# Binder mutations against an Impact N-terminal domain-containing protein

The target is the Impact N-terminal domain-containing protein from Mycoplasma.

Target sequence: MKTINKEIYQNEFIIKNSKFKTIATNINSKKELEEFLNKYSDLNASHNCYAYVIYDQKLIGGYYDDHEPKNTAGKPIFSVINKNELVNIVILVTRYFGGIKLGASVLSRTYNNAASMILKNIKFLEIKTYYIYQISFDIKNIKLVNHWINLNNLEIISKEFNLNVVYKLQANNKINEQNFFKIIDLKIIKK

Starting binder sequence: MSVEQTYELTKDDDPDAYIRITAYFDGDDDEPNSIRFELNVDPDDRKAYVELGEKFGKKIKRK

Both the complexes and the binding effects below are computed: the interfaces were generated by a model and then scored to predict binding, and nothing was measured.

## 1. p.Arg36Lys + p.Phe37Leu + p.Leu39Gly

The first parent, meaning the best design so far, is the starting binder. All three mutations lie in its third strand, which pairs with a target strand. Arg36 hydrogen-bonds to the target's Tyr50 and packs on Tyr64; Phe37 packs on Tyr63 and Phe78; Leu39 covers Leu59, Ile60, Gly61 and Phe78.

Applied to the parent, p.Arg36Lys + p.Phe37Leu + p.Leu39Gly is predicted to disfavor binding, and the parent stays. Lys36 keeps Tyr64 but loses the Tyr50 hydrogen bond, Leu37 keeps both of its neighbors, and Gly39 retains only its backbone pairing with Gly61. The lost apolar side chain at position 39 is a plausible cause, though the three changes are not separated.

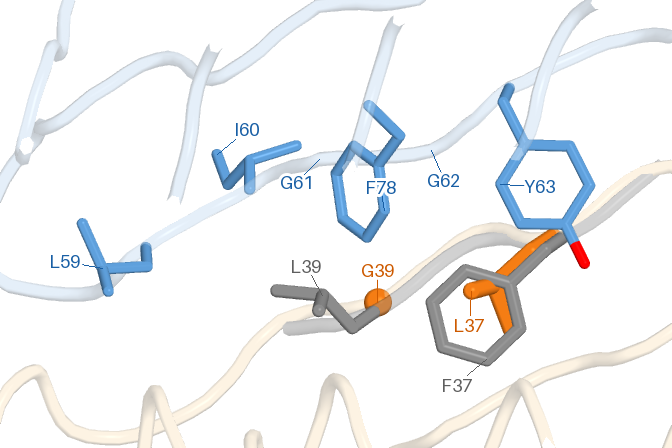
Close-up of p.Phe37Leu + p.Leu39Gly, with the old side chains gray, the new ones orange and the target's Leu59, Ile60, Gly61, Gly62, Tyr63 and Phe78 blue. The close-ups each come from a single predicted structure, whose polar contacts are dashed; only those that persist from model to model count as bonds in the text.

## 2. p.Glu54Ala

Glu54 sits on the binder's helix, where its side chain lies against the target's Lys75. Alanine shortens that side chain to a single methyl group.

Following p.Glu54Ala, the target will, by prediction, be bound far worse than by the parent, which is therefore kept. The variant has no reliably modelled interface, so its contacts cannot be described. Alanine is probably too small to cover Lys75, but one lost contact hardly accounts for so large a drop.

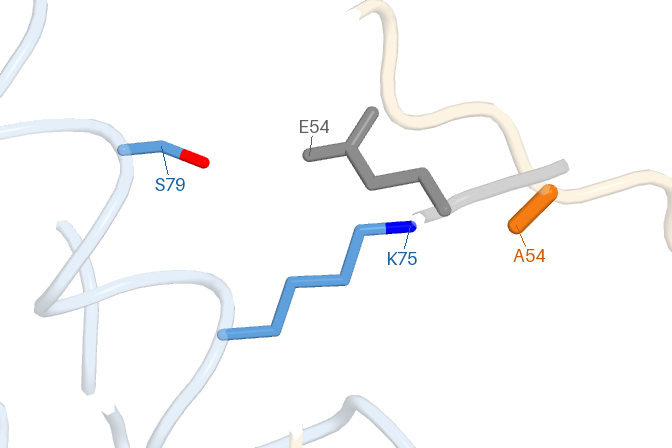
Close-up of p.Glu54Ala, the variant laid onto the earlier design's pose, with the target's Lys75 and Ser79.

## 3. p.Arg36Ile

This round returns to Arg36 in strand 3, now changed alone. In the parent it hydrogen-bonds to the target's Tyr50 and packs on Tyr64. Isoleucine is apolar and cannot make that hydrogen bond.

Entry note: the p.Arg36Ile variant of this binder is predicted to bind the target about as tightly as the parent, and it is not carried forward. Ile36 still packs on Tyr64. Elsewhere, the binder's Asn40 gains packing on the target's Lys58, while Tyr24 loses Tyr64 and Ile35 loses its backbone pairing with Asp65. An apolar side chain presumably suits the aromatic Tyr64 well enough to offset the lost hydrogen bond.

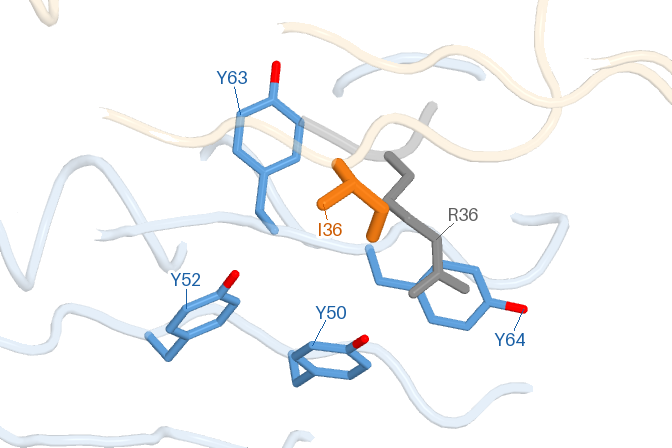
Close-up of p.Arg36Ile with the target's Tyr50, Tyr52, Tyr63 and Tyr64.

## 4. p.Phe37Gly + p.Arg46Tyr

Phe37, in strand 3, pairs through its backbone with the target's Tyr63 and packs on Tyr63 and Phe78. Arg46, on the helix, packs on Val53, Leu59 and Asn82, and its side chain hydrogen-bonds to Asn82 and to the backbone of Leu86.

Applied to the parent, p.Phe37Gly + p.Arg46Tyr is predicted to favor binding, and the double mutant becomes the new parent. Gly37 keeps the backbone pairing but has no side chain to pack. Tyr46 keeps all three packing partners and the Asn82 hydrogen bond, losing only the one to Leu86. Nearby, the binder's Glu38 gains a hydrogen bond to Tyr52. Tyrosine, being both large and polar, can plausibly stand in for arginine here, but the gain cannot be assigned to either mutation.

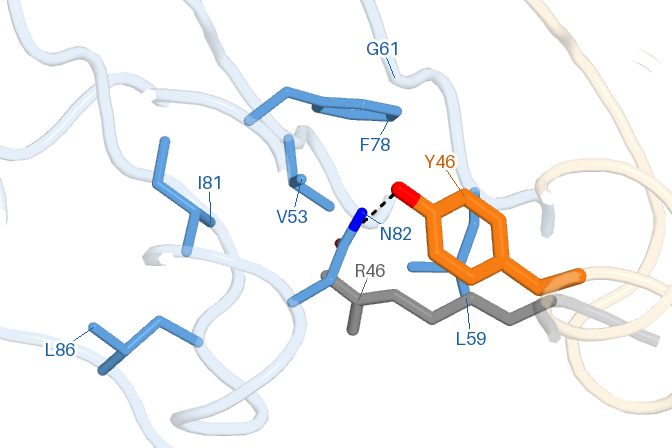
Close-up of p.Arg46Tyr with the target's Val53, Leu59, Gly61, Phe78, Ile81, Asn82 and Leu86.

## 5. p.Asn33Asp + p.Tyr46Arg + p.Gly57Leu

Asn33, at the start of strand 3, only grazes the target between His67 and Lys70. Tyr46 holds Val53, Leu59 and Asn82 as before. Gly57, near the end of the helix, has no steady contact.

Following p.Asn33Asp + p.Tyr46Arg + p.Gly57Leu, the target is expected to be bound better than by the parent, and all three changes are carried forward. Asp33 still makes only light contact. Arg46 regains the hydrogen bond to the Leu86 backbone and also lies against Glu85. Leu57 packs on Asn71 and Lys75, while its backbone hydrogen-bonds to Lys70. The positive arginine probably suits the negative Glu85, yet the round does not show which mutation matters most.

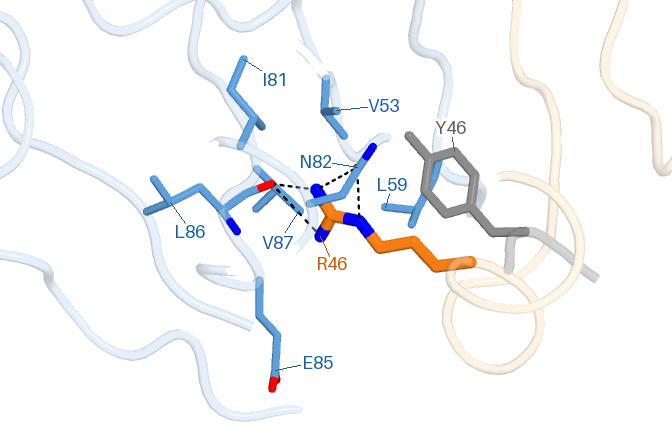
Close-up of p.Tyr46Arg with the target's Val53, Leu59, Ile81, Asn82, Glu85, Leu86 and Val87.

## 6. p.Val50Thr

Val50 is on the face of the helix turned toward the target, where it packs on Asn82 close to Phe78. Threonine is similar in size but replaces a methyl group with a hydroxyl.

Entry note: the p.Val50Thr variant of this binder is predicted to bind the target far less tightly than the parent, which remains in place. Thr50 makes only slight contact with Phe78 and Asn82, and the backbone hydrogen bonds from the binder's Asp16 to Lys58 and from Leu57 to Lys70 disappear. The added polarity is a likely handicap beside Phe78, though the contacts alone do not explain the size of the loss.

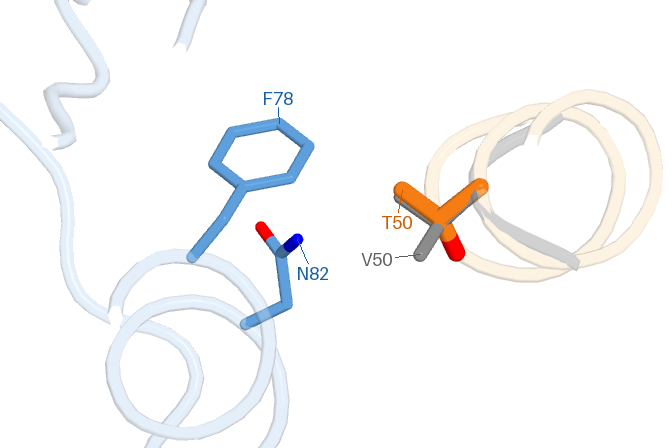
Close-up of p.Val50Thr with the target's Phe78 and Asn82.

## 7. p.Arg36Ile + p.Val41Tyr + p.Leu57Gly

Arg36 again touches the target's Tyr50 and Tyr64. Val41, at the end of strand 3, pairs through its backbone with Leu59 and packs on it. Leu57 contacts Lys70, Asn71 and Lys75 from the helix.

Applied to the parent, p.Arg36Ile + p.Val41Tyr + p.Leu57Gly is predicted to disfavor binding strongly, so the parent stands. Ile36 keeps Tyr64, and Tyr41 keeps both its pairing and its packing with Leu59, but Gly57 touches nothing steadily. The missing leucine side chain is the clearest loss at the mutated sites, although the combination leaves the cause open.

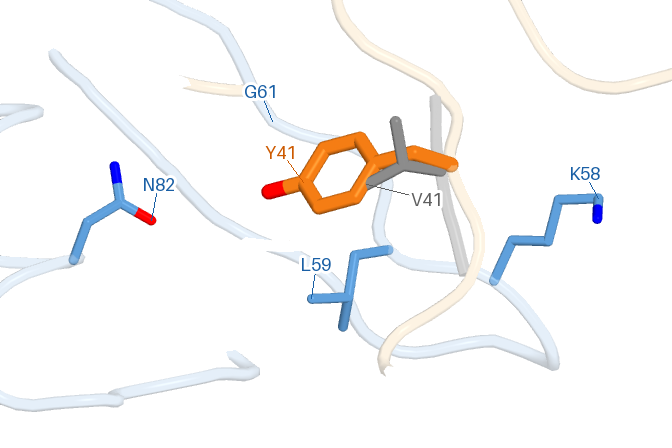
Close-up of p.Val41Tyr with the target's Lys58, Leu59, Gly61 and Asn82.

## 8. p.Leu39His

Leu39, in the middle of strand 3, pairs through its backbone with the target's Gly61 and packs on Gly61 and Phe78. Histidine brings a polar ring to the same place.

Following p.Leu39His, the target will, by prediction, be bound far worse than by the parent, which is retained. His39 keeps every one of those contacts and adds a side-chain hydrogen bond to the Gly61 backbone. Farther away, Pro43 loses Tyr55 and Arg46 loses Glu85. A polar ring probably suits Phe78 less well than leucine does, a cost that a list of contacts would not reveal.

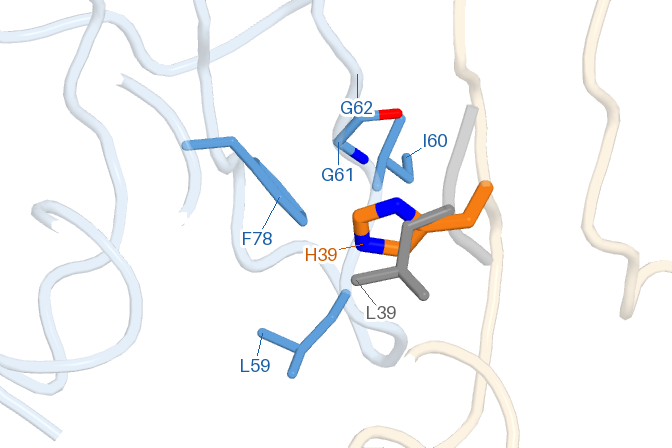
Close-up of p.Leu39His with the target's Leu59, Ile60, Gly61, Gly62 and Phe78.

## 9. p.Arg46Phe

Arg46 packs on the target's Val53, Leu59, Asn82 and Glu85, with side-chain hydrogen bonds to Asn82 and the Leu86 backbone. Phenylalanine offers bulk without polarity.

Entry note: the p.Arg46Phe variant of this binder is predicted to bind the target far less tightly than the parent, and the arginine is kept. Phe46 packs on Leu59, Phe78 and Asn82 but makes no hydrogen bond. A new salt bridge between the binder's Glu54 and Lys75 does not rescue the variant. The site seems to need a polar group as well as size, which also fits the tyrosine accepted earlier.

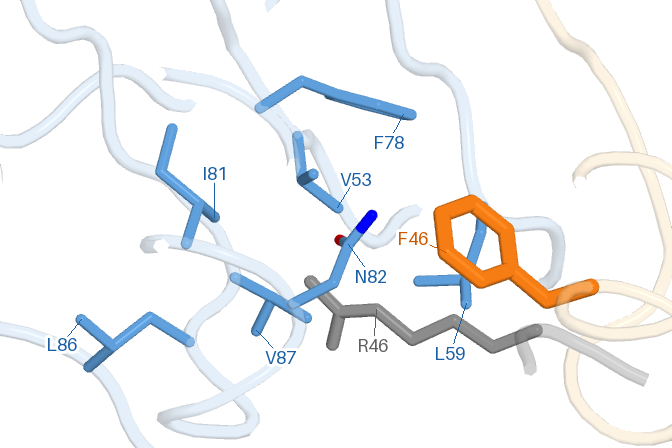
Close-up of p.Arg46Phe with the target's Val53, Leu59, Phe78, Ile81, Asn82, Leu86 and Val87.

## 10. p.Glu54Phe

Glu54 still rests against the target's Lys75 from the helix. Here its charged side chain gives way to a larger aromatic one.

Applied to the parent, p.Glu54Phe is predicted to favor binding, and it joins the new parent. Phe54 packs on Lys75 and also reaches Phe78 and Ser79. The binder's Val50 now packs on Phe78 too, while Asp16 loses its backbone hydrogen bond to Lys58. The likely reason is that a broad apolar ring covers more of this helical surface, Phe78 included, than glutamate can.

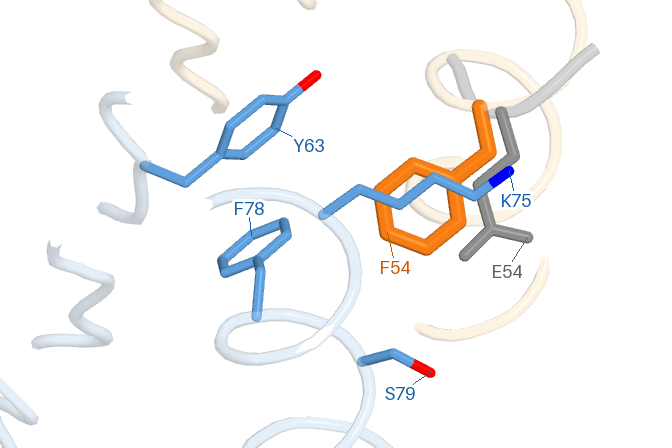
Close-up of p.Glu54Phe with the target's Tyr63, Lys75, Phe78 and Ser79.

## 11. p.Asp26Leu + p.Arg46Ser

Asp26, in a binder loop, hydrogen-bonds to the target's His67. Arg46 makes its usual contacts with Leu59, Asn82, Glu85 and the Leu86 backbone.

Following p.Asp26Leu + p.Arg46Ser, the target is expected to be bound far worse than by the parent, which is unchanged. No trustworthy model of the variant's interface is available. Leucine cannot hydrogen-bond through its side chain, and serine is much shorter than arginine, so both sites probably lose contacts; their shares are unknown.

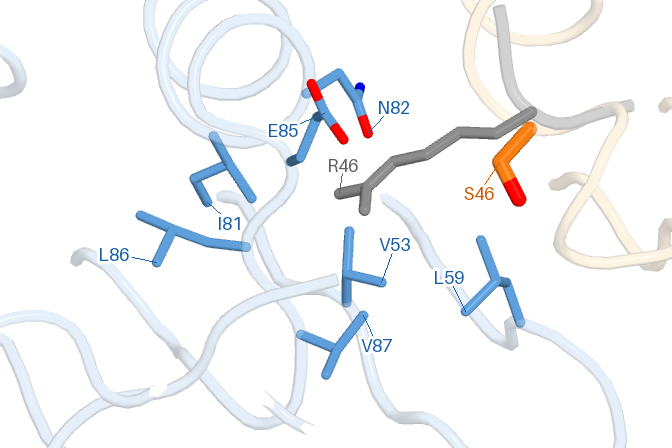
Close-up of p.Arg46Ser, the variant laid onto the earlier design's pose, with the target's Val53, Leu59, Ile81, Asn82, Glu85, Leu86 and Val87.

## 12. p.Pro32Ser

Pro32 lies in the loop leading into strand 3 and packs on the target's Lys70. Serine is smaller, polar and more flexible.

Entry note: the p.Pro32Ser variant of this binder is predicted to bind the target far less tightly than the parent, so proline remains. Ser32 gains a backbone hydrogen bond to His67 but no longer packs on Lys70. The neighboring Asp26 and Glu31 lose their contacts with His67 and Lys70. Proline's rigidity may help hold this loop in place.

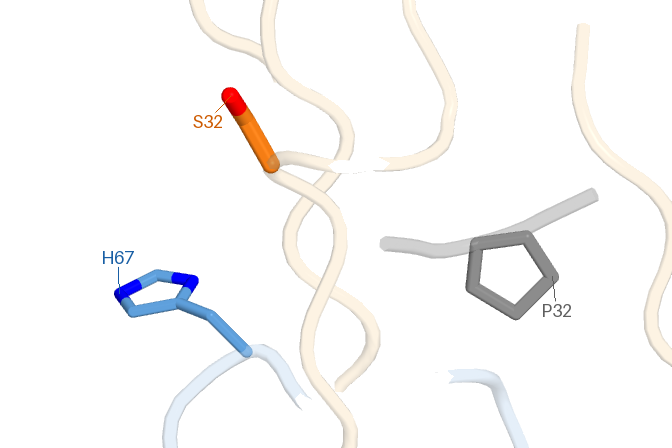
Close-up of p.Pro32Ser, the old binder laid onto the new pose, with the target's His67.

## 13. p.Leu39Tyr + p.Leu57Tyr

Leu39 packs on the target's Leu59, Gly61 and Phe78. Leu57 now contributes only a backbone hydrogen bond to Lys70. Both become tyrosine, which is larger and carries a hydroxyl.

Applied to the parent, p.Leu39Tyr + p.Leu57Tyr is predicted to disfavor binding, and neither change is kept. Tyr39 gains Tyr63 but gives up Leu59. Tyr57 packs on Tyr63, Lys70 and Asn71 and hydrogen-bonds to Asp65 and the Asn71 backbone. The longer list of contacts does not explain the result; tyrosine may simply be too bulky at position 39.

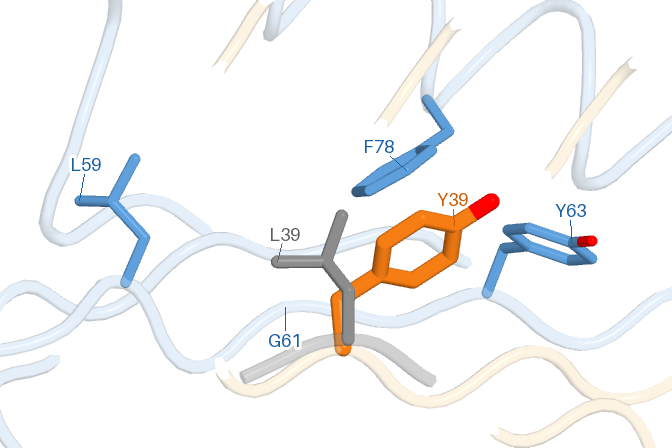
Close-up of p.Leu39Tyr with the target's Leu59, Gly61, Tyr63 and Phe78.

## 14. p.Pro43Ser

Pro43 begins the helix and packs on the target's Tyr55 and Leu59. Serine is smaller and polar.

Following p.Pro43Ser, the target will, by prediction, be bound worse than by the parent, which keeps its proline. Ser43 still packs on Leu59 but loses Tyr55, and the salt bridge between the binder's Asp14 and Lys58 is gone. The apolar ring of proline probably suits Tyr55 and Leu59 better than a small hydroxyl-bearing side chain.

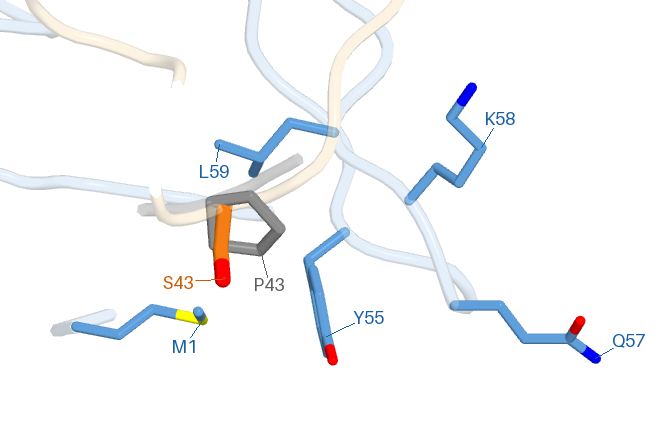
Close-up of p.Pro43Ser with the target's Met1, Tyr55, Gln57, Lys58 and Leu59.

## 15. p.Asp14Tyr + p.Gly37Val + p.Arg46Gly

Asp14, in a loop, forms a salt bridge with the target's Lys58. Gly37 pairs through its backbone with Tyr63, and Arg46 holds Leu59, Asn82, Glu85 and the Leu86 backbone.

Entry note: the p.Asp14Tyr + p.Gly37Val + p.Arg46Gly variant of this binder is predicted to bind the target far less tightly than the parent, which is retained. Its modelled placement is too uncertain to read contacts from. Tyrosine lacks the negative charge that pairs with Lys58 and glycine lacks any side chain at position 46, so either loss could contribute.

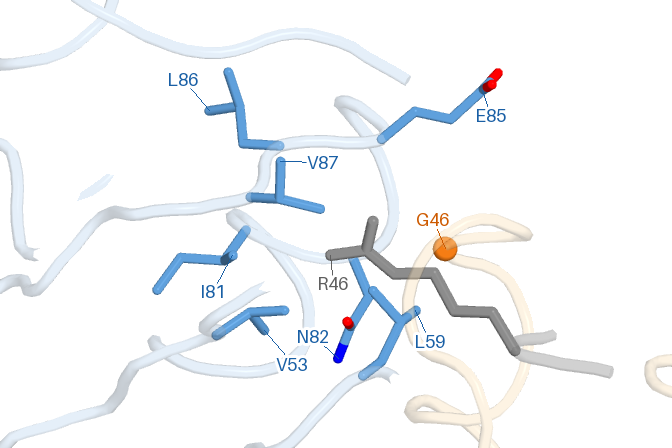
Close-up of p.Arg46Gly, the variant laid onto the earlier design's pose, with the target's Val53, Leu59, Ile81, Asn82, Glu85, Leu86 and Val87.

## 16. p.Lys58Tyr

The binder's own Lys58, near the end of its helix, makes only marginal contact with the target's Lys70. Tyrosine replaces its charge with an aromatic ring.

Applied to the parent, p.Lys58Tyr is predicted to disfavor binding strongly, and lysine stays. The variant's interface is not modelled with confidence, and the slight contact it replaces offers no explanation for such a large effect.

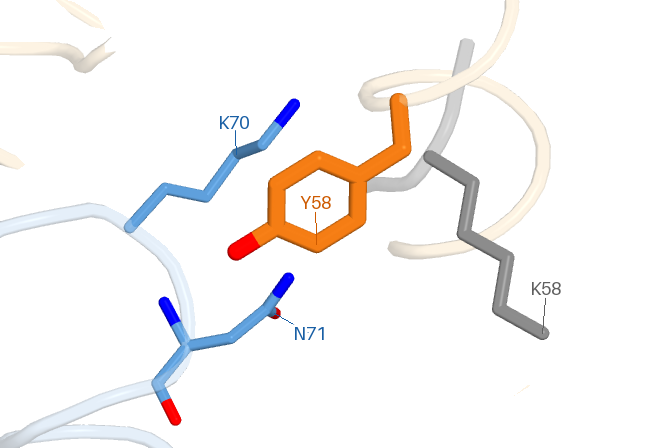
Close-up of p.Lys58Tyr, the variant laid onto the earlier design's pose, with the target's Lys70 and Asn71.

## 17. p.Glu31Lys + p.Glu38Asp + p.Val41Asp

Glu31, in the loop before strand 3, forms a salt bridge with the target's Lys70. Glu38 lightly touches Gly61 and Gly62, and Val41 pairs through its backbone with Leu59.

Following p.Glu31Lys + p.Glu38Asp + p.Val41Asp, the target is expected to be bound far worse than by the parent, which is left as it was. Again, no dependable interface emerges for the variant. Lys31 would place a positive charge near the positive Lys70, a probable source of repulsion, but the other two changes may matter as well.

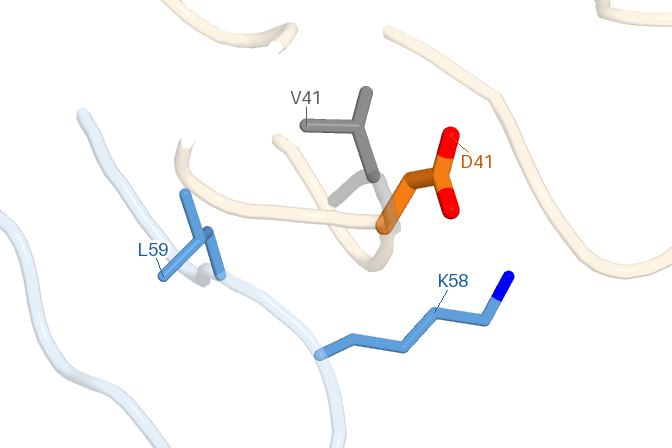
Close-up of p.Val41Asp, the variant laid onto the earlier design's pose, with the target's Lys58 and Leu59.

## The final design and what the target wants

The best design is the parent from round 10, which carries p.Asn33Asp, p.Phe37Gly, p.Glu54Phe and p.Gly57Leu relative to the start. It is predicted to bind far better than the starting binder.

Final binder sequence: MSVEQTYELTKDDDPDAYIRITAYFDGDDDEPDSIRGELNVDPDDRKAYVELGFKFLKKIKRK

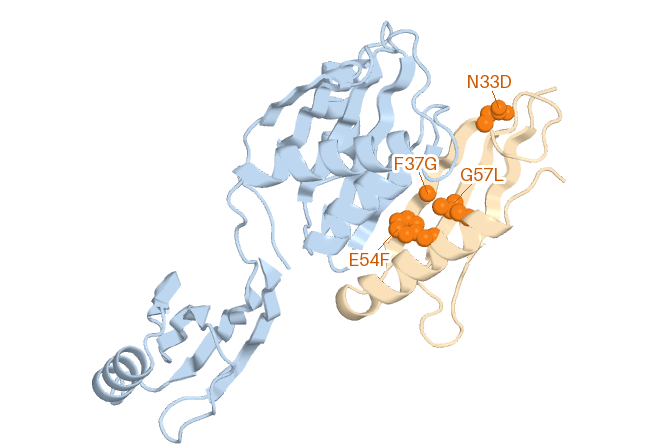
The whole final complex, with the target pale blue, the binder pale orange and the side chains that differ from the start shown as orange spheres.

The predictions favor a binder strand paired with target residues 59 to 65, carrying leucine at position 39: histidine alone costs much, and glycine and tyrosine fare poorly in combinations. Glycine is acceptable at 37, although its own effect is never isolated. Position 36 is more forgiving, since isoleucine alone matches arginine.

On the helix, the predictions favor an apolar residue facing Phe78: valine rather than threonine at 50, and phenylalanine rather than glutamate or alanine at 54. Position 46 calls for a side chain both long and polar. Arginine serves well and tyrosine is tolerated in one combination, whereas phenylalanine fails alone. Leucine at 57 belongs to a favorable combination, but its separate value is unproven.

Prolines at 32 and 43 are worth keeping over serine, as is lysine at 58 over tyrosine, though the reason for the last is unclear. Acidic residues at 14, 26 and 31 face the target's Lys58, His67 and Lys70. Replacing them accompanies large predicted losses, but always alongside other mutations, so keeping them is a sensible precaution rather than an established rule.